# Design review: a nanobody against a bacterial DUF4377 domain-containing protein

The target was a bacterial DUF4377 domain-containing protein.

Target sequence: MLNKDLKNYLIALAIMVGFVSCQEESPTRAIITVTTSNGAPAYDGANSCKVILSQQGQINSAGNESNVYKMDYTSSNGSVEFEFVNEAILNIDVEYTTGNDIYTAESVIKLVREELVRKTVVVN

Starting nanobody, numbered sequentially along the chain: EVQLVESGGGLVQTGDSLRLSCAASGSTFNILLMAWFRQAPGKQRELVARVWLDGDPYYADFAKVRFTISRDTAKQTVYLQMSSLRPEDTAVYYCAVKVRGKDYWGQGTQVTVSS

Predicted starting complex, target first:
């Protein structure tokens, strides 16, 4: 009776350990927030910001196809999220077009594997 | 060091078309942004158009209808197709590129549009 109960407990524990070791990895993510110099989101009610995350590599024999390049637009809160497979150091290029004006800014972000990294970029 | 060679400028008549070209060399890195600027005598240099590596174009208001920017990434070359040229388009046209946060400029090519 006791040996049978102990055997069943050990089997249940082994199953629990197996479930724990099968957990999925978290994605590597970045949130870029673009603000004006006074801290408000860079948004004019109609236009948001173009955000480009890139890793510049050397030009290969097929041309310029050795790099990370992701582009998206911020939402009305000035933020945009990107997902990646791995850690990296990426350039941030931001372009905000409002009315007849165009504003740009540049920054850098260091992605950490399986973590969310946040970066704020100010356009002037 | 990045070097830019512009070509395609010249003297044309009102209503004519021109295609400007700018070839970039000397970079071992992707060129993220390529652009055309112009400067008329006595005026400030102004953006005409720019194109990102993904092909996304932007045009100044005066260029939106009449000009087309494009790029050939394999050749590291940017083009400006100018149509329905007017005398007010007379300027020196400059190629500019951004590589790793640094801007590089060409020497410029003269475009002159006569009546």
């Amino acid at each position: 009776m006791l040996n049978k109960d102990l055997k069943n407990y050990l089997i249940a524990l082994a199953i629990m350990v197996g479930f724990v070791s099968c957990q999925e990895e978290s994605p590597t993510r970045a949130i870029i927030t673009v603000t004006t110099s006074n801290g408000a989101p860079a948004y004019d009610g109609a236009n948001s910001c173009k955000v480009i995350l890139s890793q510049q590599g050397q030009i290969n024999s097929a041309g310029n196809e050795s790099n990370v390049y992701k582009m998206d637009y911020t939402s009305s809160n000035g933020s945009v999220e990107f997902e990646f497979v791995n850690e990296a150091i990426l350039n941030i290029d931001v372009e905000y077009t409002t009315g007849n004006d165009i504003y740009t800014a540049e920054s850098v972000i260091k992605l950490v594997r399986e973590e969310l990294v946040r970066k704020t970029v100010v356009v002037n | 060091e990045v070097q830019l060679v512009e070509s395609g400028g010249g003297l044309v008549q009102t209503g004519d078309s021109l295609r400007l070209s700018c070839a970039a060399s000397g970079s071992t890195f992707n060129i993220l942004l390529m652009a055309w600027f112009r400067q008329a005598p006595g005026k400030q240099r102004e953006l005409v158009a720019r194109v990102w590596l993904d092909g996304d174009p932007y045009y100044a208001d005066f260029a939106k209808v009449r000009f087309t920017i494009s790029r050939d990434t394999a050749k590291q070359t940017v083009y400006l197709q100018m149509s329905s040229l007017r005398p007010e388009d007379t300027a020196v046209y400059y190629c500019a590129v951004k590589v790793r946060g640094k801007d590089y400029w060409g020497q410029g090519t003269q475009v002159t549009v006569s009546s």

All structures and changes in binding described here were computed, and none was measured.

## The CDR1 and CDR3 loops

The first variant, with tyrosine in place of Phe29 in CDR1 and proline in place of Gly101 in CDR3, was flagged by the prediction as probably tighter than the starting design. Tyr29 kept the phenylalanine's packing against target Gln56 and Gly57 and extended it to Gln58. Gly101 had only grazed target Glu106, and the proline made no lasting contact. Elsewhere, binder Trp52 gained a hydrogen bond to target Glu95, and binder Arg100 engaged target Asn91 and the backbone of Ile92. Proline may have stiffened the loop, but the two effects could not be separated. Both mutations were carried forward.

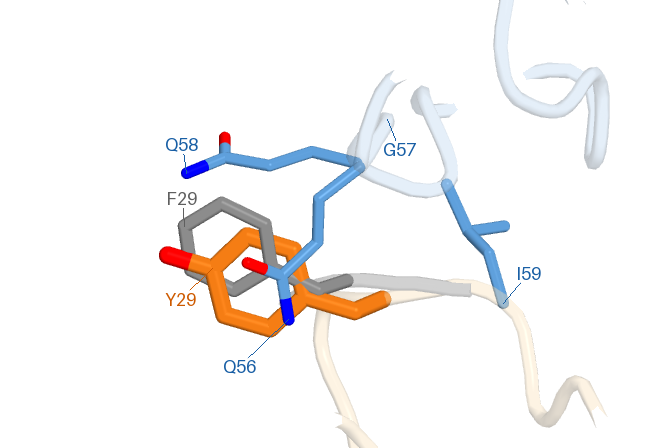
Tyrosine in place of Phe29 beside target Gln56, Gly57, Gln58 and Ile59, with the old side chain gray, the new one orange and the target's residues blue. Only one of the repeated predictions is pictured each time, with dashes for its possible hydrogen bonds; the text follows the consensus of the predictions, so the two can differ.

On the next prediction, valine in place of Tyr29, isoleucine in place of Leu32 and serine in place of Arg100 made binding stronger. The pose shifted, and Val29 traded the ring's contacts for a backbone hydrogen bond to target Gln56 and packing against Asn67. Ile32 reached target Ile52 and Asp93 as well as Tyr69. Ser100 gave up the arginine's salt bridges to target Asp93 and Glu106 but hydrogen-bonded to Asn91 and Asp93. Binder Ser27 also gained a backbone hydrogen bond to target Gln56, and binder Asn30 bonded to the target backbone at Gln55 and Val68. This became the best design so far.

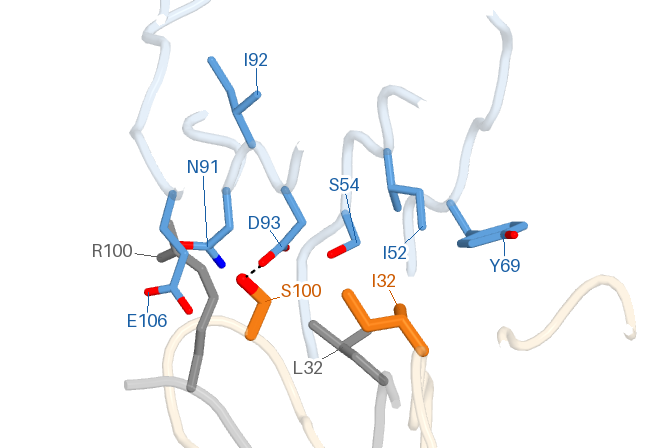
Serine in place of Arg100 and isoleucine in place of Leu32, with target Ile52, Tyr69, Asn91, Asp93 and Glu106.

## The target's charged strand residues

Lysine in place of Arg50, alanine in place of Lys98 and asparagine in place of Val99 greatly weakened predicted affinity. In CDR2, Arg50 had formed a salt bridge with target Glu95. In CDR3, Lys98 had paired with target Asp93 and Glu106, and Val99 had rested against target Gln56. The variant could not be placed reliably on the target, so its contacts were unknown. Removing a positive charge opposite acidic residues was a plausible cause, though no mutation was isolated. None was kept.

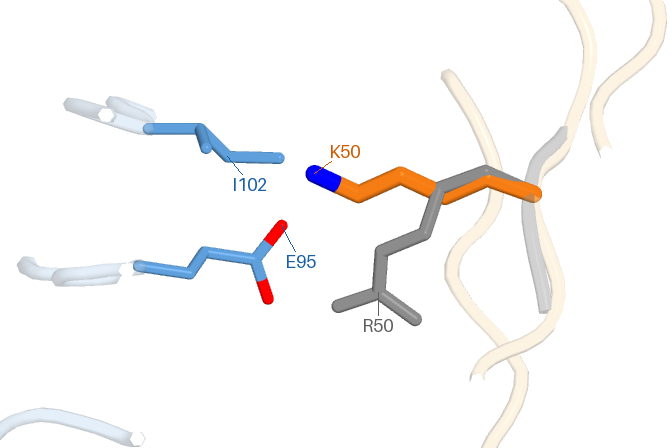
Lysine in place of Arg50 near target Glu95 and Ile102, with the variant laid onto the earlier design's pose.

Leucine in place of Ile32 and arginine in place of Ser100 left modelled binding about unchanged. The pose shifted, and Arg100 recovered its salt bridges to target Asp93 and Glu106, while Leu32 packed only against target Tyr69. The hydrogen bonds recently gained by binder Ser27 and Asn30 disappeared, and others formed. Because this variant undid two of the second variant's mutations at no clear cost, Val29 probably accounted for much of that earlier gain. The best design so far kept Ile32 and Ser100.

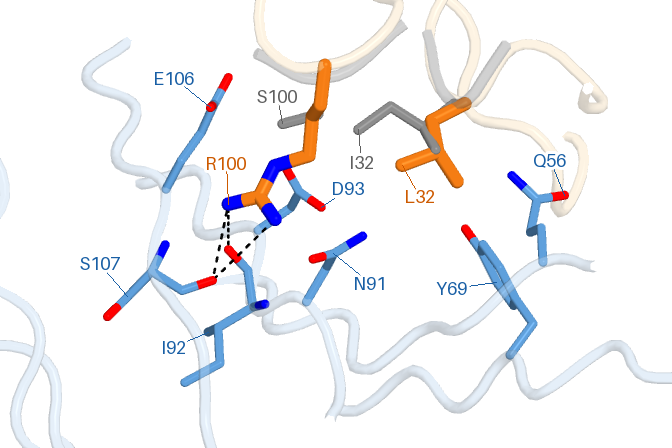
Arginine in place of Ser100 and leucine in place of Ile32 near target Tyr69, Asn91, Asp93 and Glu106, with the old binder laid onto the new pose.

Leucine in place of Asp56, in CDR2, was flagged by the prediction as probably far looser than the best design so far. The aspartate had lain against target Lys50 and formed a salt bridge with it, despite sitting near the like charge of target Glu95. Leucine merely brushed target Tyr73, and contacts in CDR1 and CDR3 were lost too. Pairing with the lysine appeared to be worth more than relief from the nearby repulsion, and binder Asp56 stayed.

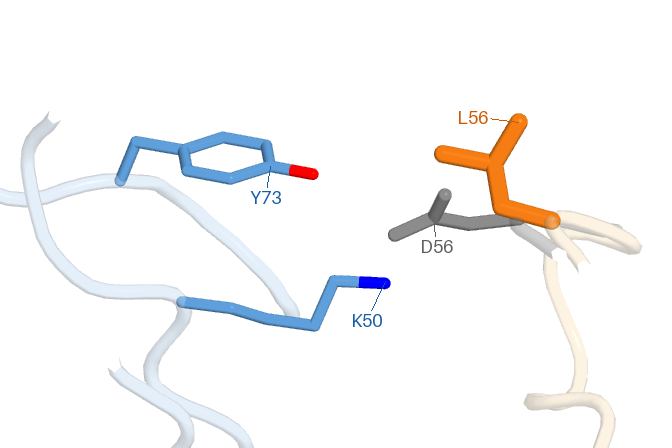
Leucine in place of Asp56, with target Lys50 and Tyr73.

## The target's Gln56 loop and neighbouring strands

On the prediction for glutamine in place of Val29, binding became weaker. Valine had made a backbone hydrogen bond to target Gln56 and packed against Asn67, whereas glutamine lay against target Glu65 instead. The longer, polar side chain may have fitted less well beside this loop. Valine was retained.

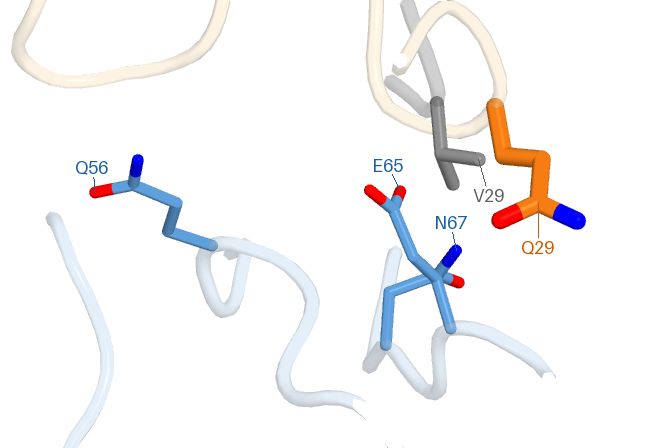
Glutamine in place of Val29, with target Gln56, Glu65 and Asn67.

Phenylalanine in place of Val99 lowered the computed affinity. The ring kept valine's contact with target Gln56 and added Gly57, and new packing appeared elsewhere. However, binder Ser27 and Asn30 lost their hydrogen bonds to target Gln56, Gln55 and Val68. Extra bulk in CDR3 may have disturbed the seating of CDR1 on the same target loop, and the mutation was dropped.

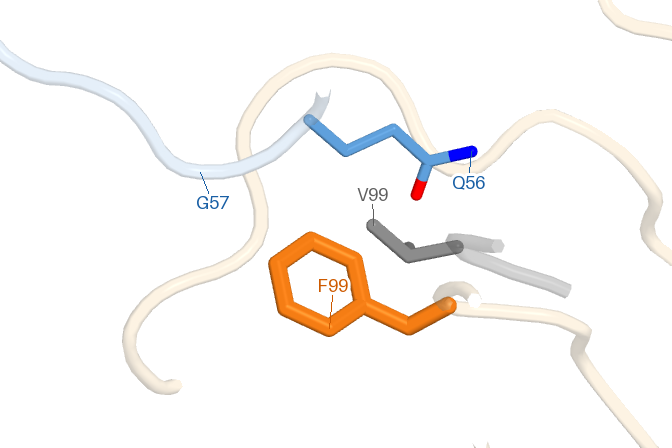
Phenylalanine in place of Val99, with target Gln56 and Gly57.

Valine in place of both Ile32 and Pro101 sharply weakened modelled binding. The shorter Val32 still met target Tyr69 but no longer reached Ile52 or Asp93. Val101, like the proline, only skimmed target Asn91 and Glu106. Either reduced packing at position 32 or a more flexible CDR3 could have contributed, and the contacts did not settle which. Neither mutation went forward.

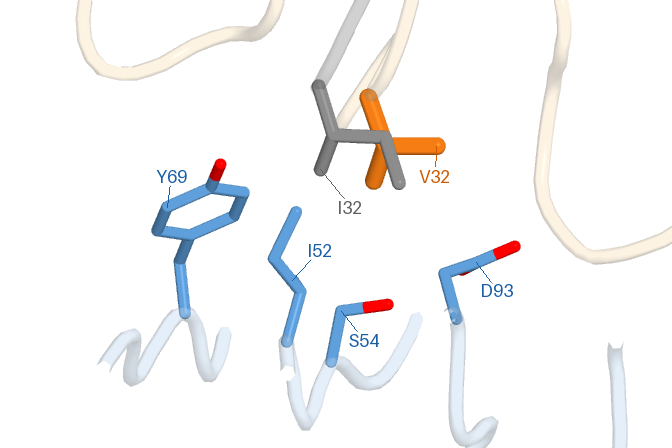
Valine in place of Ile32, with target Ile52, Ser54, Tyr69 and Asp93.

## CDR3 and CDR2 across the target's strands

Leucine in place of Ile32, arginine in place of Ser100 and leucine in place of Pro101 were together flagged as probably much looser in the prediction. The pose shifted, and Leu32 kept only target Tyr69. Arg100 lost the serine's bonds to target Asn91 and Asp93 and scarcely reached Gln56, while Leu101 packed against target Glu106. This rejected variant differed from the roughly neutral fourth variant only at position 101, which pointed to the replacement of proline as the costly step. Proline's constrained backbone may have held the neighbouring residue toward the target.

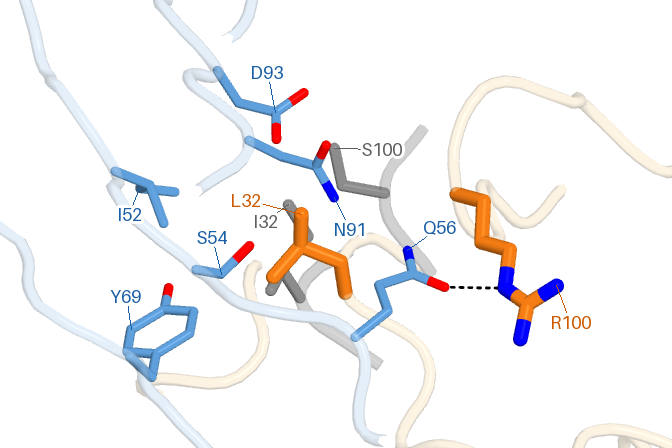
Leucine in place of Ile32 and arginine in place of Ser100, with target Ile52, Gln56, Tyr69, Asn91 and Asp93.

As predicted, the variant with glutamine in place of Asp54 and asparagine in place of Ser100 would bind far more weakly. Asp54 had formed a salt bridge with target Lys50 and touched Met71, and Ser100 had bonded to target Asn91 and Asp93. No dependable binding arrangement emerged. Neutral glutamine could not have replaced the charge pairing, but its share of the loss was unknown. Both mutations were discarded.

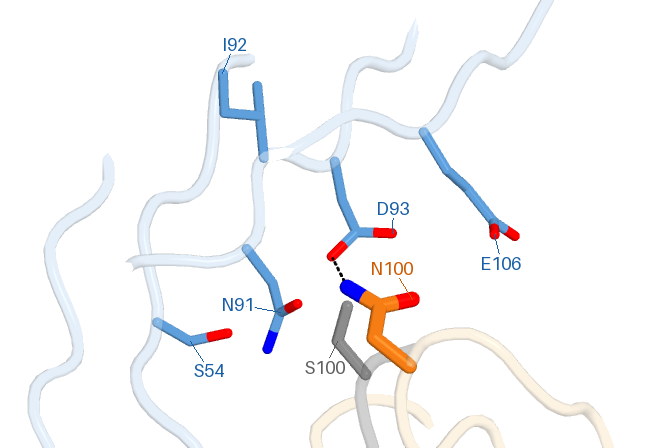
Asparagine in place of Ser100, with target Ser54, Asn91, Ile92, Asp93 and Glu106.

Serine in place of Asp56 and tyrosine in place of Pro101 greatly reduced the expected affinity. Again the binder's position was too uncertain to show new contacts. The variant removed both a salt bridge to target Lys50 and the proline that lay lightly against target Asn91 and Glu106. Earlier variants suggested that either loss could matter, and the best design so far stood.

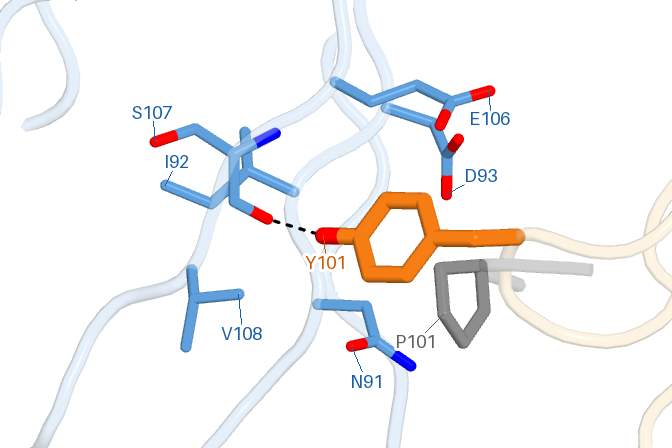
Tyrosine in place of Pro101, with target Asn91, Asp93, Glu106 and Val108.

Arginine in place of Ser100 and leucine in place of Pro101 weakened predicted binding by a large margin. Arg100 contacted target Gln56 instead of the serine's partners, Asn91 and Asp93. Leu101 packed against target Asn91 and Glu106 more fully than proline had, while binder Ser27 and Asn30 lost hydrogen bonds. Keeping binder Ile32 thus did not rescue this pair of mutations, consistent with a role for proline in shaping the loop. Neither was adopted.

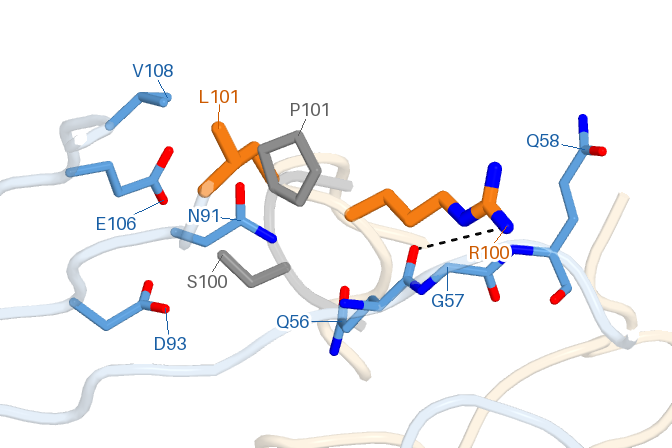
Arginine in place of Ser100 and leucine in place of Pro101, with target Gln56, Asn91, Asp93 and Glu106.

## CDR2 at the target's Glu95

Tyrosine in place of Arg50 was flagged by the prediction as probably far looser than the best design so far. The tyrosine hydrogen-bonded to target Glu95 and packed against it and Ile102, but the arginine's salt bridge was gone. A neutral hydrogen bond and added packing seemed a poor substitute for positive charge at this glutamate. Arginine stayed.

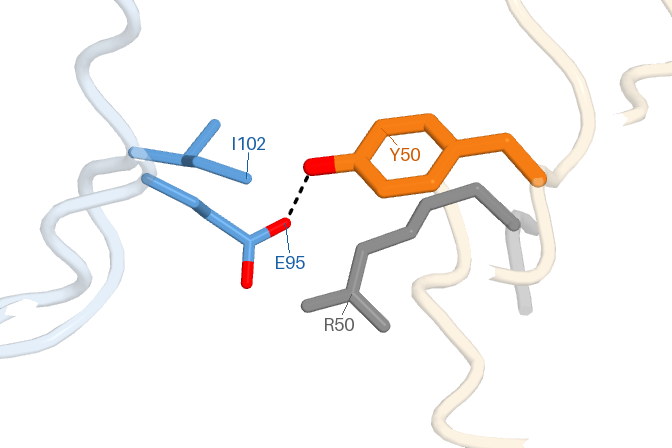
Tyrosine in place of Arg50, with target Glu95 and Ile102.

On the prediction for lysine in place of Trp52, binding became much weaker. Tryptophan had spread across target Lys50, Ile52 and Glu95 and hydrogen-bonded to the glutamate. With lysine, the model found no trustworthy placement. The likely reasons were the loss of the broad indole surface and the arrival of a positive charge near target Lys50. Tryptophan was kept.

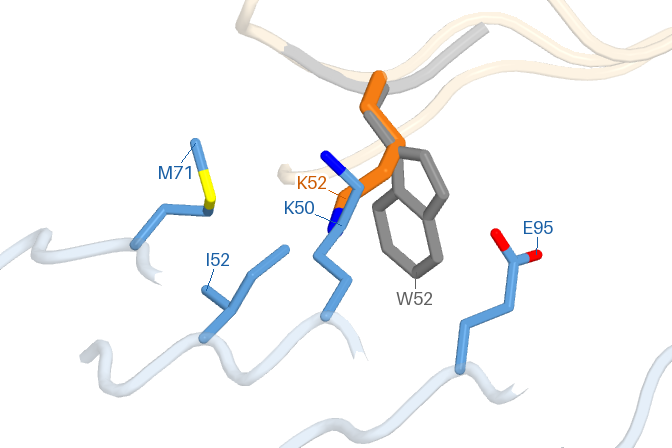
Lysine in place of Trp52 near target Lys50, Ile52, Met71 and Glu95, with the variant laid onto the earlier design's pose.

## CDR1 at the target's Gln56 and Asn67

Phenylalanine in place of Val29 weakened computed affinity for the target. Valine's contacts with target Gln56 and Asn67 gave way to packing against Glu65 and a backbone hydrogen bond to Asn67. Binder Ile32 also lost touch with target Ile52. Like glutamine before it, the larger residue ended up against target Glu65, suggesting that a compact side chain suited this pose. Val29 remained.

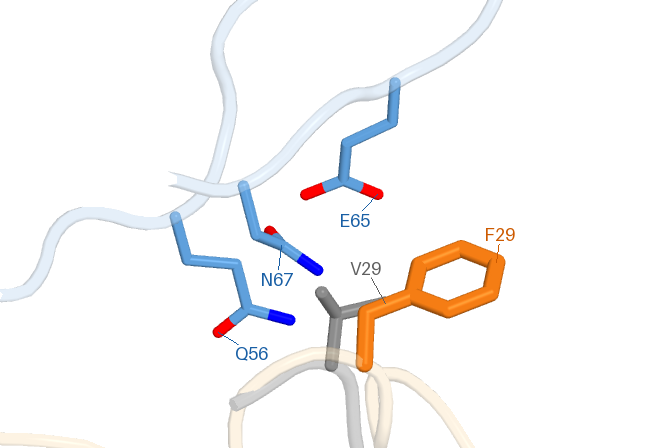
Phenylalanine in place of Val29, with target Gln56, Glu65 and Asn67.

Asparagine in place of Thr28 strengthened predicted binding. Threonine had hardly met target Gln56, whereas Asn28 made backbone hydrogen bonds to target Gln56 and Asn67. Binder Asn30 gained packing against both and a backbone hydrogen bond to Gln56. In exchange, binder Ser27, Ile32 and Asp54 lost their contacts with target Gln56, Ile52 and Met71, respectively. Since the new bonds involved the backbone, asparagine may have acted through the shape of CDR1. The mutation was carried forward.

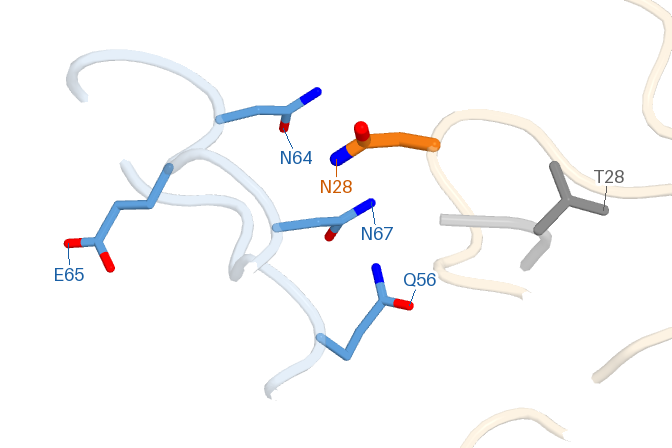
Asparagine in place of Thr28 near target Gln56, Asn64, Glu65 and Asn67, with the old binder laid onto the new pose.

## The whole interface

The Asn28 variant was the best design overall, with a confidently modelled interface and far better predicted binding than the start. It differed from the starting nanobody by Asn28, Val29, Ile32, Ser100 and Pro101.

Final sequence: EVQLVESGGGLVQTGDSLRLSCAASGSNVNIILMAWFRQAPGKQRELVARVWLDGDPYYADFAKVRFTISRDTAKQTVYLQMSSLRPEDTAVYYCAVKVSPKDYWGQGTQVTVSS

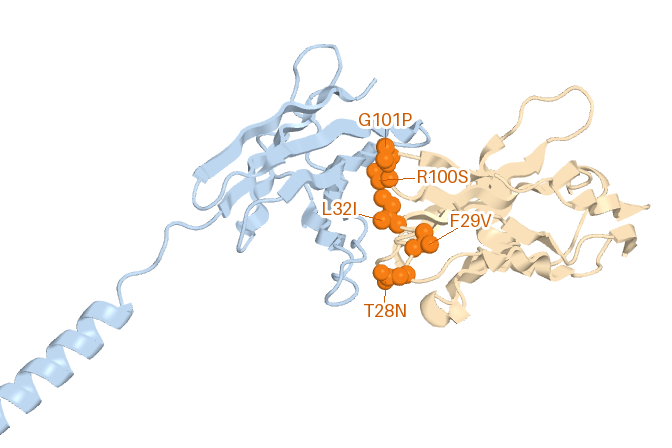
The whole final complex, with the target pale blue, the binder pale orange and the side chains that differ from the start as orange spheres.

The predictions favored a binder whose CDR2 matched the charges on the target's strands: Arg50 opposite target Glu95, Asp54 and Asp56 opposite target Lys50, and the broad ring of Trp52 spanning both target residues. Single mutations supported binder Arg50, Trp52 and Asp56. The evidence for binder Asp54, and for Lys98 opposite target Asp93 and Glu106, came only from combined mutations.

In CDR1 they favored Asn28 and a compact Val29, with Asn30 hydrogen-bonding to the target backbone and isoleucine or leucine at position 32 against target Tyr69. In CDR3 they favored Val99 and Pro101, although the proline made little contact itself. With it present, serine or arginine could serve at position 100, paired with Ile32 or Leu32 respectively. They disfavored neutralizing the binder's salt-bridging CDR2 residues, exchanging Trp52 for lysine, enlarging positions 29 or 99, and replacing Pro101, even when the substitute added packing.